The target is DNA ADP-ribosyl transferase from Thermus sp.

Target sequence: MKRTYPEPTPIYHITHIDNLKGILRMGKLLAHNQSPPKQRSIAYAHIQERRNRAKVPQPPGGVLHDYVPFYFCPRSPMLYAIYSGATEYQGGQEPILHLVSSAQAVHKAGLPFVFTDRHGVLSHARFFRQLEELAQLDWEAIQASYWADPPELREKKQAEFLVYKAFPWALIEEIAVYSQRVGEEVLKILKQFPEARRPRVCIRKDWYY

Starting minibinder sequence: MKVYVLESKQGTEFTIIVEEDGKQVGHSMAEGPEEAIMILAMLDPEDVVFNHKEGENSVNVMTVKEFIEELERRLQ

The two are predicted to dock like this:
Amino acid sequence: MKRTYPEPTPIYHITHIDNLKGILRMGKLLAHNQSPPKQRSIAYAHIQERRNRAKVPQPPGGVLHDYVPFYFCPRSPMLYAIYSGATEYQGGQEPILHLVSSAQAVHKAGLPFVFTDRHGVLSHARFFRQLEELAQLDWEAIQASYWADPPELREKKQAEFLVYKAFPWALIEEIAVYSQRVGEEVLKILKQFPEARRPRVCIRKDWYY
Amino acid sequence: MKVYVLESKQGTEFTIIVEEDGKQVGHSMAEGPEEAIMILAMLDPEDVVFNHKEGENSVNVMTVKEFIEELERRLQ
């Protein structure tokens, strides 16, 4: 019985729309260390270096870059960094997609996963691998509209669901977009891949800054 | 063409606005899904629908064909 976390538990992956065709062509999202085809990066370079060295202390192990990462909330601190121009990427938030799935779908599919109670690069992050342990996460922090302070709230809002090596496209239930123009472009791309599972496409401006 | 569908909260009234190159070229009102289907069936099935249900913060994005299929499911 779920008392302390949403069920199904939504998980969110953000990516640039330029990456969508490659994901559809492969039929999956790939972890960084699985050498995905050339992708448009939206991330902080120094955080990526830390993720390449940060060990995962739960089976299947490895490092954070062996996992496809998801947040437990939309409108993430990372999206704010993109929106505000704080990263090397300067294209803003409009072309950024939210790809939505659920922790329960990953579990039912038998995919290896871990998740954390805060941003996974932190030395004090706790790692879990049983879904009932989702109750250990701070869902008030995850769902908070204001997250910049205190630092502990910001850390907990960046809790991650991490799927080992690859995430099948078939488990993506929704593509959320910022604008009509991006929604139209997403439909055009999806039309090129009629054999792929067709997620719903929604404009969700409240998931953006 | 772009198709804007403004749907009442209860799904019983539809305002269907058709736009071509930024200009409104059609405006129709429908009572119920069956009447909405009849109007939409005259449109290109590959045109894009932006469906906003009153009271929701999201807008669904699909083709005219897909929206007709959804409305048909509601009638079943």

All structures here are computational predictions, and each effect is judged from the modelled interface rather than measured.

## Position 50

What does F50Y do in the binder's fourth strand?

Computed binding stays about the same. F50 rests against the target's Q180, E184 and I203, and tyrosine keeps those contacts while adding a hydrogen bond to E184. That bond may only repay the cost of taking the hydroxyl out of water, and binder V61 also loses its contact with target G183. The starting design remains the parent, the best design so far.

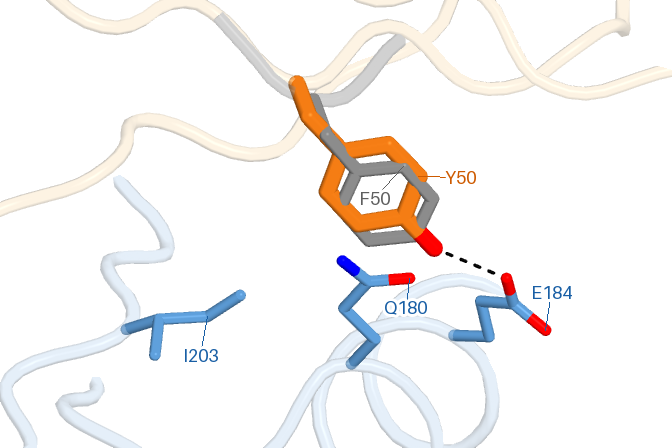
F50Y beside target Q180, E184 and I203, with the old side chain gray, the new one orange and target residues blue. Here and below, any dashes link polar atoms that lie close in one sampled model; the text follows the consensus of the predictions, so the two can differ.

## Positions 46, 52 and 70

How do E46D, H52R and E70L fare together?

Predicted affinity is essentially unchanged, so the parent stays. The binder's loop residue E46 forms a salt bridge with target K191, which the shorter aspartate hardly reaches, and binder V61 loses contact with target L187. Positions 52 and 70 have no lasting target contact in either form. The bridge may be dispensable, unless the other substitutions mask its loss.

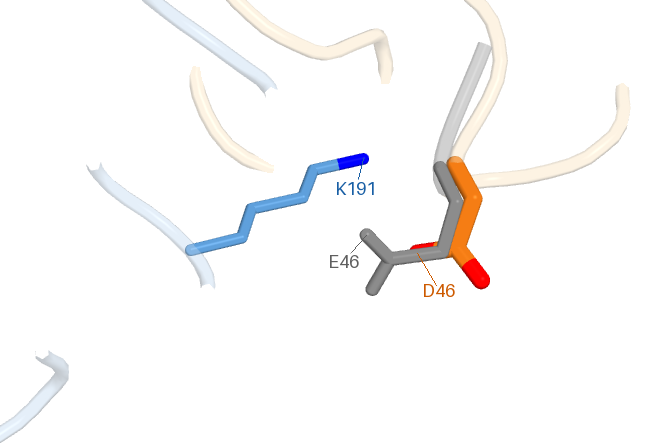
E46D with target K191.

## Positions 2, 59 and 66

What follows from combining K2L, V59Q and E66Q?

Computed binding goes down sharply, and the variant is dropped. In the parent, K2 and E66 form salt bridges with target E184 and R198, while V59 lies against target I203 and hydrogen-bonds to its backbone. The variant cannot be placed reliably on the target, so its contacts are unknown. Removing both charges and making a hydrophobic contact polar could each contribute.

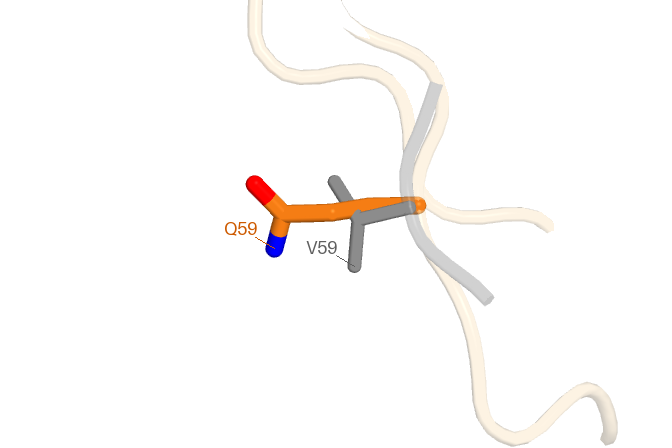
V59Q, with the old binder laid onto the new pose and no target residue near enough to draw.

## Positions 4, 6 and 60

What happens with Y4F, L6E and N60S?

Predicted affinity is higher, and this variant becomes the parent. In the binder's first strand, Y4 hydrogen-bonds to target Q180, whereas F4 packs against it. Position 6 has no steady partner on the target. Binder N60 grazes target V201 and C202, and serine grazes only V201. A ring without a hydroxyl may suit the surface around Q180, but the gain belongs to the three substitutions together.

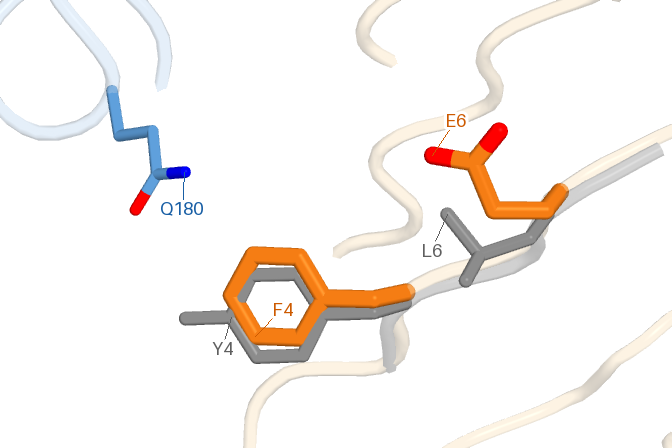
Y4F and L6E with target Q180.

## Positions 4, 45 and 57

How does a variant with F4Y, P45E and N57E compare?

Its computed binding goes down, and the parent is kept. Tyrosine regains the hydrogen bond to target Q180 and also packs there, while position 45 makes no regular contact. The binder's loop residue N57 only brushes target I203 and D206, but glutamate puts a negative charge near the negative D206. Repulsion is a plausible cause, though the restored hydroxyl or the loss of a loop-stiffening proline could also matter.

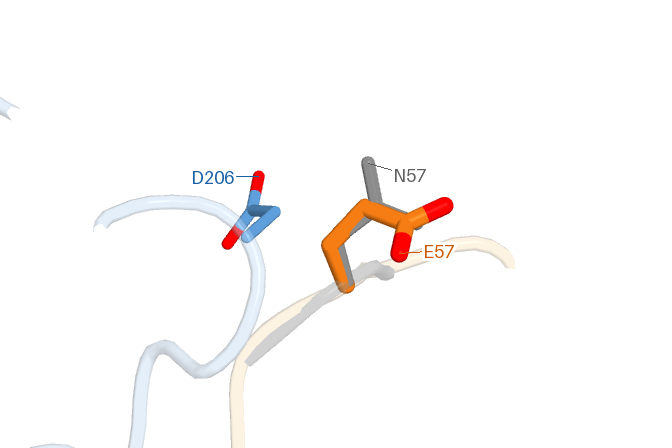
N57E with target D206.

## Positions 8, 20 and 53

What is the effect of S8N, E20K and K53V?

Computed binding goes up, and all three are carried forward. They sit in a loop, the second strand and the fourth strand of the binder, and none touches the target consistently before or after. Binder K2 stops packing against target E184 but keeps its salt bridge. The contacts do not explain the gain.

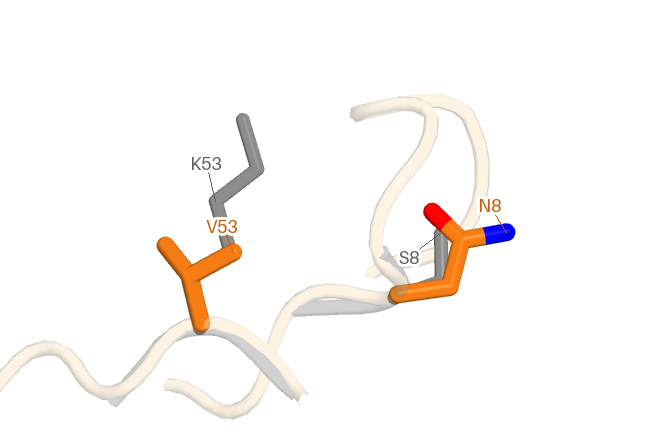
S8N and K53V, with no target residue near enough to draw.

## Positions 4, 48 and 58

Where do F4L, V48W and S58Y take the design?

Predicted affinity is far lower, so none is kept. Leucine scarcely reaches target Q180, where the F4 ring rested. Binder V48 sits against target E184 and L187, and tryptophan extends to K188 as well. Binder S58 touches target R204, and tyrosine adds C202. Meanwhile, binder V61 loses contact with target G183. The larger side chains may disturb the fit even as they touch more, but this variant alone cannot separate the three effects.

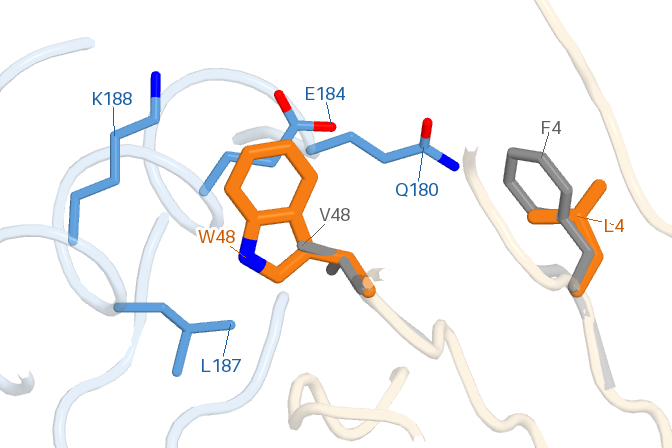
V48W and F4L with target Q180, E184, L187 and K188.

## Positions 2, 4 and 57

What comes of K2T, F4K and N57H?

Computed binding goes down, leaving the parent in place. Threonine is short and uncharged, and gives up K2's salt bridge to target E184. Lysine at position 4 makes only glancing contact with target Q180. Histidine settles against target D206, which N57 only brushed, and binder V48 loses its packing with target E184. A looser hold on that target helix may account for the drop, though histidine could share the blame.

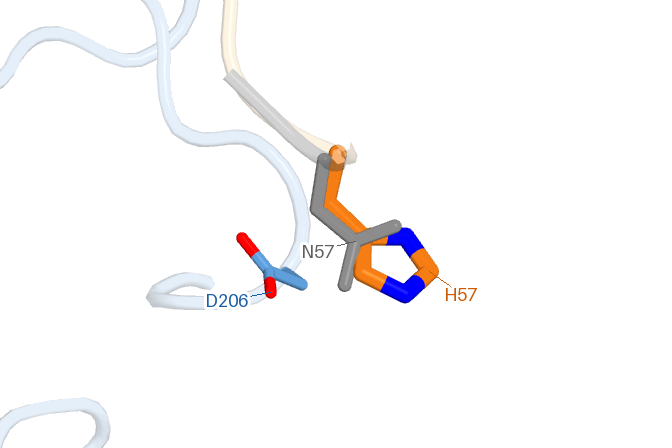
N57H with target D206.

## Position 31

What does E31H do on its own?

Predicted affinity is higher, making this the new parent. Neither side chain at this position in the binder's third strand has a stable target contact, although binder K2 regains its packing against target E184. The substitution is isolated, so it earns the credit, but its effect appears indirect and the mechanism is unclear.

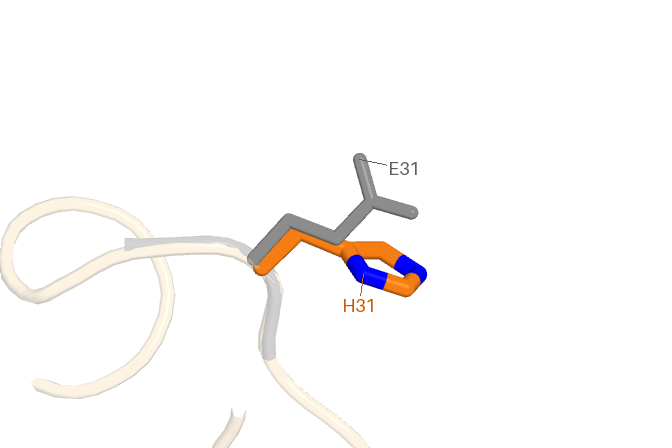
E31H, with no target residue close enough to show.

## Positions 4, 6 and 51

How does the design respond to F4Y, E6Y and N51L?

Computed binding goes down, and the variant is set aside. Y4 keeps the ring's contact with target Q180 and adds a hydrogen bond, while binder K2 loses its packing against target E184. Positions 6 and 51 still have no steady target partner. Both variants that restore tyrosine at position 4 fall behind their parents, which suggests a preference for phenylalanine, although neither isolates it.

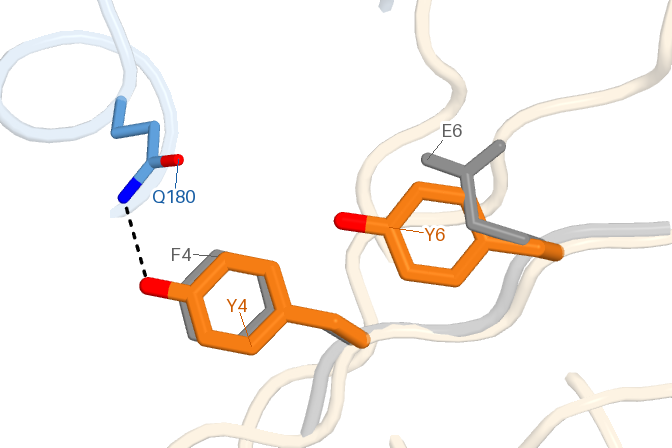
F4Y and E6Y with target Q180.

## Position 48

What happens when V48W is the only substitution?

Predicted affinity is much lower, and valine stays. Tryptophan again retains the contacts with target E184 and L187 and adds K188. Binder V61 loses target G183, and binder K2 no longer packs against target E184. A likely reading is that the bulky ring props the binder's sheet away from the target helix. V48W could by itself account for the large drop seen with F4L and S58Y.

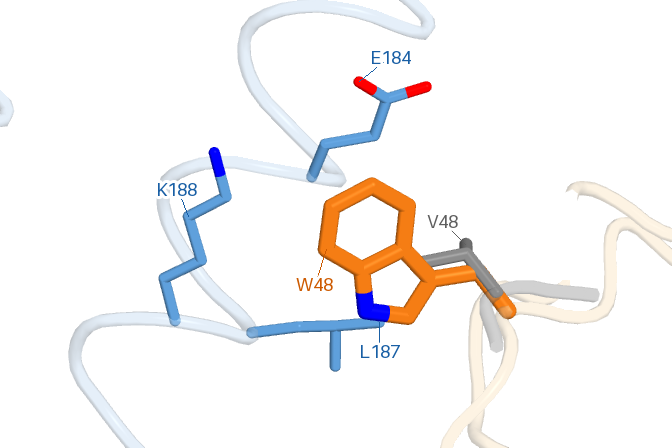
V48W with target E184, L187 and K188.

## Position 4

And what about F4L by itself?

Computed binding holds about level, so the parent keeps F4. Leucine loses most of the ring's contact with target Q180. Binder K2 changes partners, giving up its packing and salt bridge with target E184 for a hydrogen bond to Q180, which may compensate. The ring is therefore not essential here, and F4L is unlikely to have driven the drop when combined with V48W and S58Y.

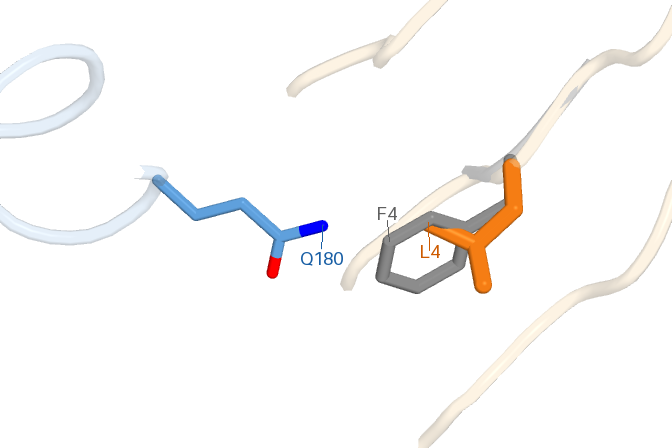
F4L with target Q180.

## Position 66

How does E66D fare in the binder's second helix?

There is little change in predicted affinity, and E66 is retained. Aspartate is one methylene shorter than glutamate but still forms the salt bridge with target R198. Binder N57 also comes to rest against target D206. The long, flexible arginine can probably adjust to either acid.

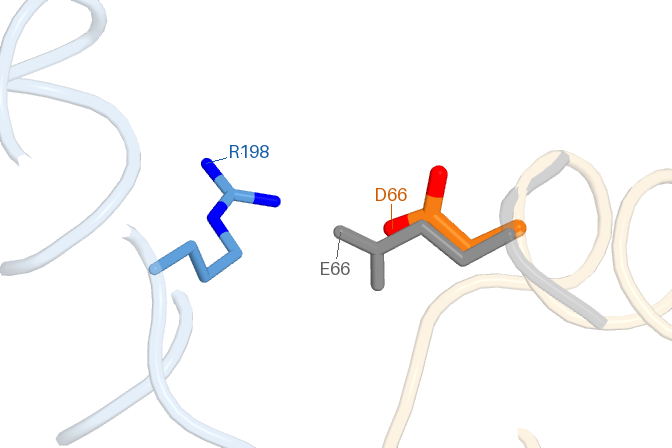
E66D with target R198.

## Position 59

What does V59I do in the binder's fifth strand?

It leaves computed binding much as it was and is not carried forward. Both residues lie against target I203 and share a backbone hydrogen bond with it. Both are also hydrophobic and beta-branched, which suits a strand, so the extra carbon seems to be accommodated without benefit.

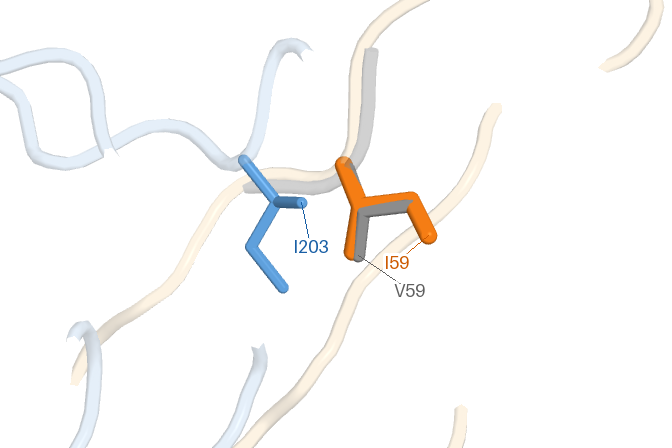
V59I with target I203.

## Position 42

What is the result of M42S in the binder's first helix?

Predicted affinity is about the same, and the parent stands. Neither methionine nor the small, polar serine engages the target consistently, which fits the outcome. Binder K2 loses its packing against target E184, a contact that comes and goes without reliably tracking the results.

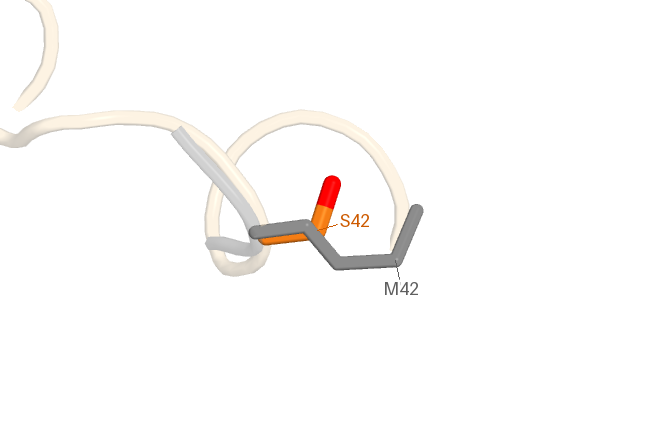
M42S, with no target residue close enough to show.

## Lysine at position 57

How does N57K compare with the parent?

Computed binding is roughly level, so asparagine stays. Lysine lies against target D206, where N57 only skimmed it and I203, and binder K2 loses its packing with target E184. Opposite charges might be expected to help, but no salt bridge to D206 appears in the model.

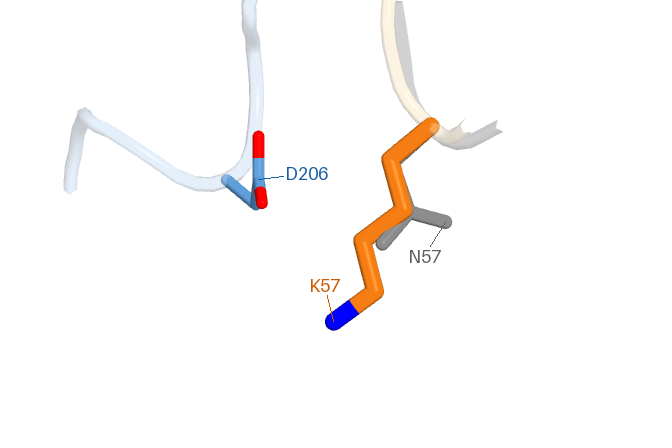
N57K with target D206.

## Tyrosine at position 57

What does N57Y do in the same loop?

Predicted affinity is far lower, and the substitution is rejected. Tyrosine replaces asparagine's light touch with packing against target D206, and binder K2 loses its packing with target E184. Lysine makes the same changes without penalty, so these contacts do not explain the drop. A rigid, bulky ring may be harder for this loop to accommodate than a flexible chain.

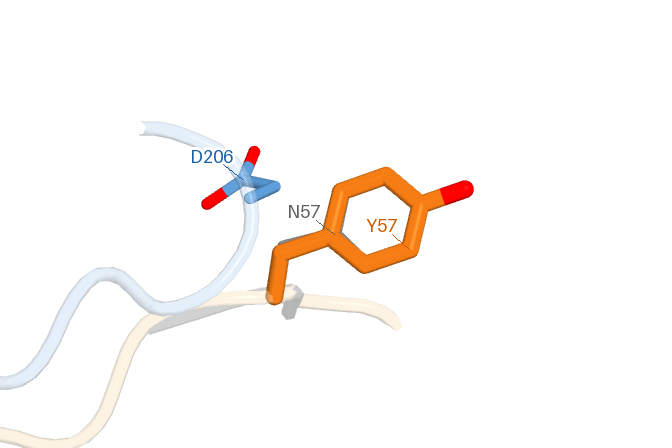
N57Y with target D206.

## The best design and what the target favors

The best design overall is the E31H variant, which also carries Y4F, L6E, S8N, E20K, K53V and N60S. Its predicted affinity is far higher than the starting design's, and its interface is modelled with confidence.

Final sequence: MKVFVEENKQGTEFTIIVEKDGKQVGHSMAHGPEEAIMILAMLDPEDVVFNHVEGENSVSVMTVKEFIEELERRLQ

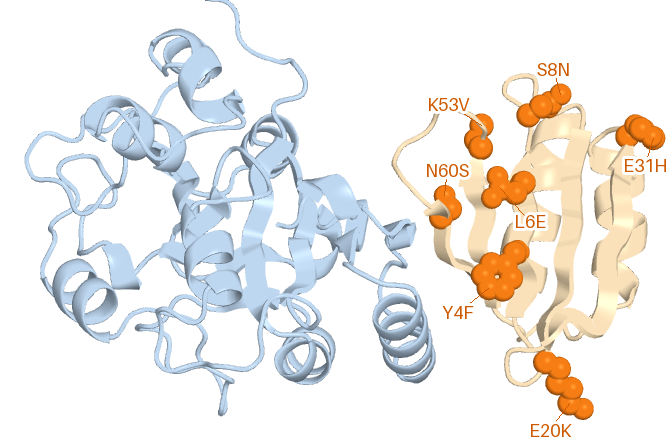
The whole final complex, with the target pale blue, the binder pale orange and side chains that differ from the start as orange spheres.

The predictions favor a binder whose fifth strand pairs with the target's backbone, V59 with target I203 and V61 with target V201, while its sheet packs against the target helix bearing Q180, G183, E184 and L187. Binder V48, F50 and V61 carry that packing. Compact valine suits position 48, either phenylalanine or tyrosine serves at 50, and valine or isoleucine at 59. Position 4 does well with nonpolar phenylalanine or leucine.

Around this core, binder K2, E46 and E66 meet opposite charges on target E184, K191 and R198, and binder S58 rests against target R204. Either acid works at 66, and the bridge from 46 may be optional. Positions without direct contact also deserve attention, as H31 shows.

The predictions argue most clearly against tryptophan at binder position 48 and tyrosine at 57, where asparagine or lysine is tolerated. With less certainty, because the substitutions came in groups, they disfavor glutamate at 57, tyrosine at 4, and a polar residue at 59 combined with loss of the charges at 2 and 66. Across these variants, preserving the close fit of sheet against helix appears to matter more for computed binding than adding contacts.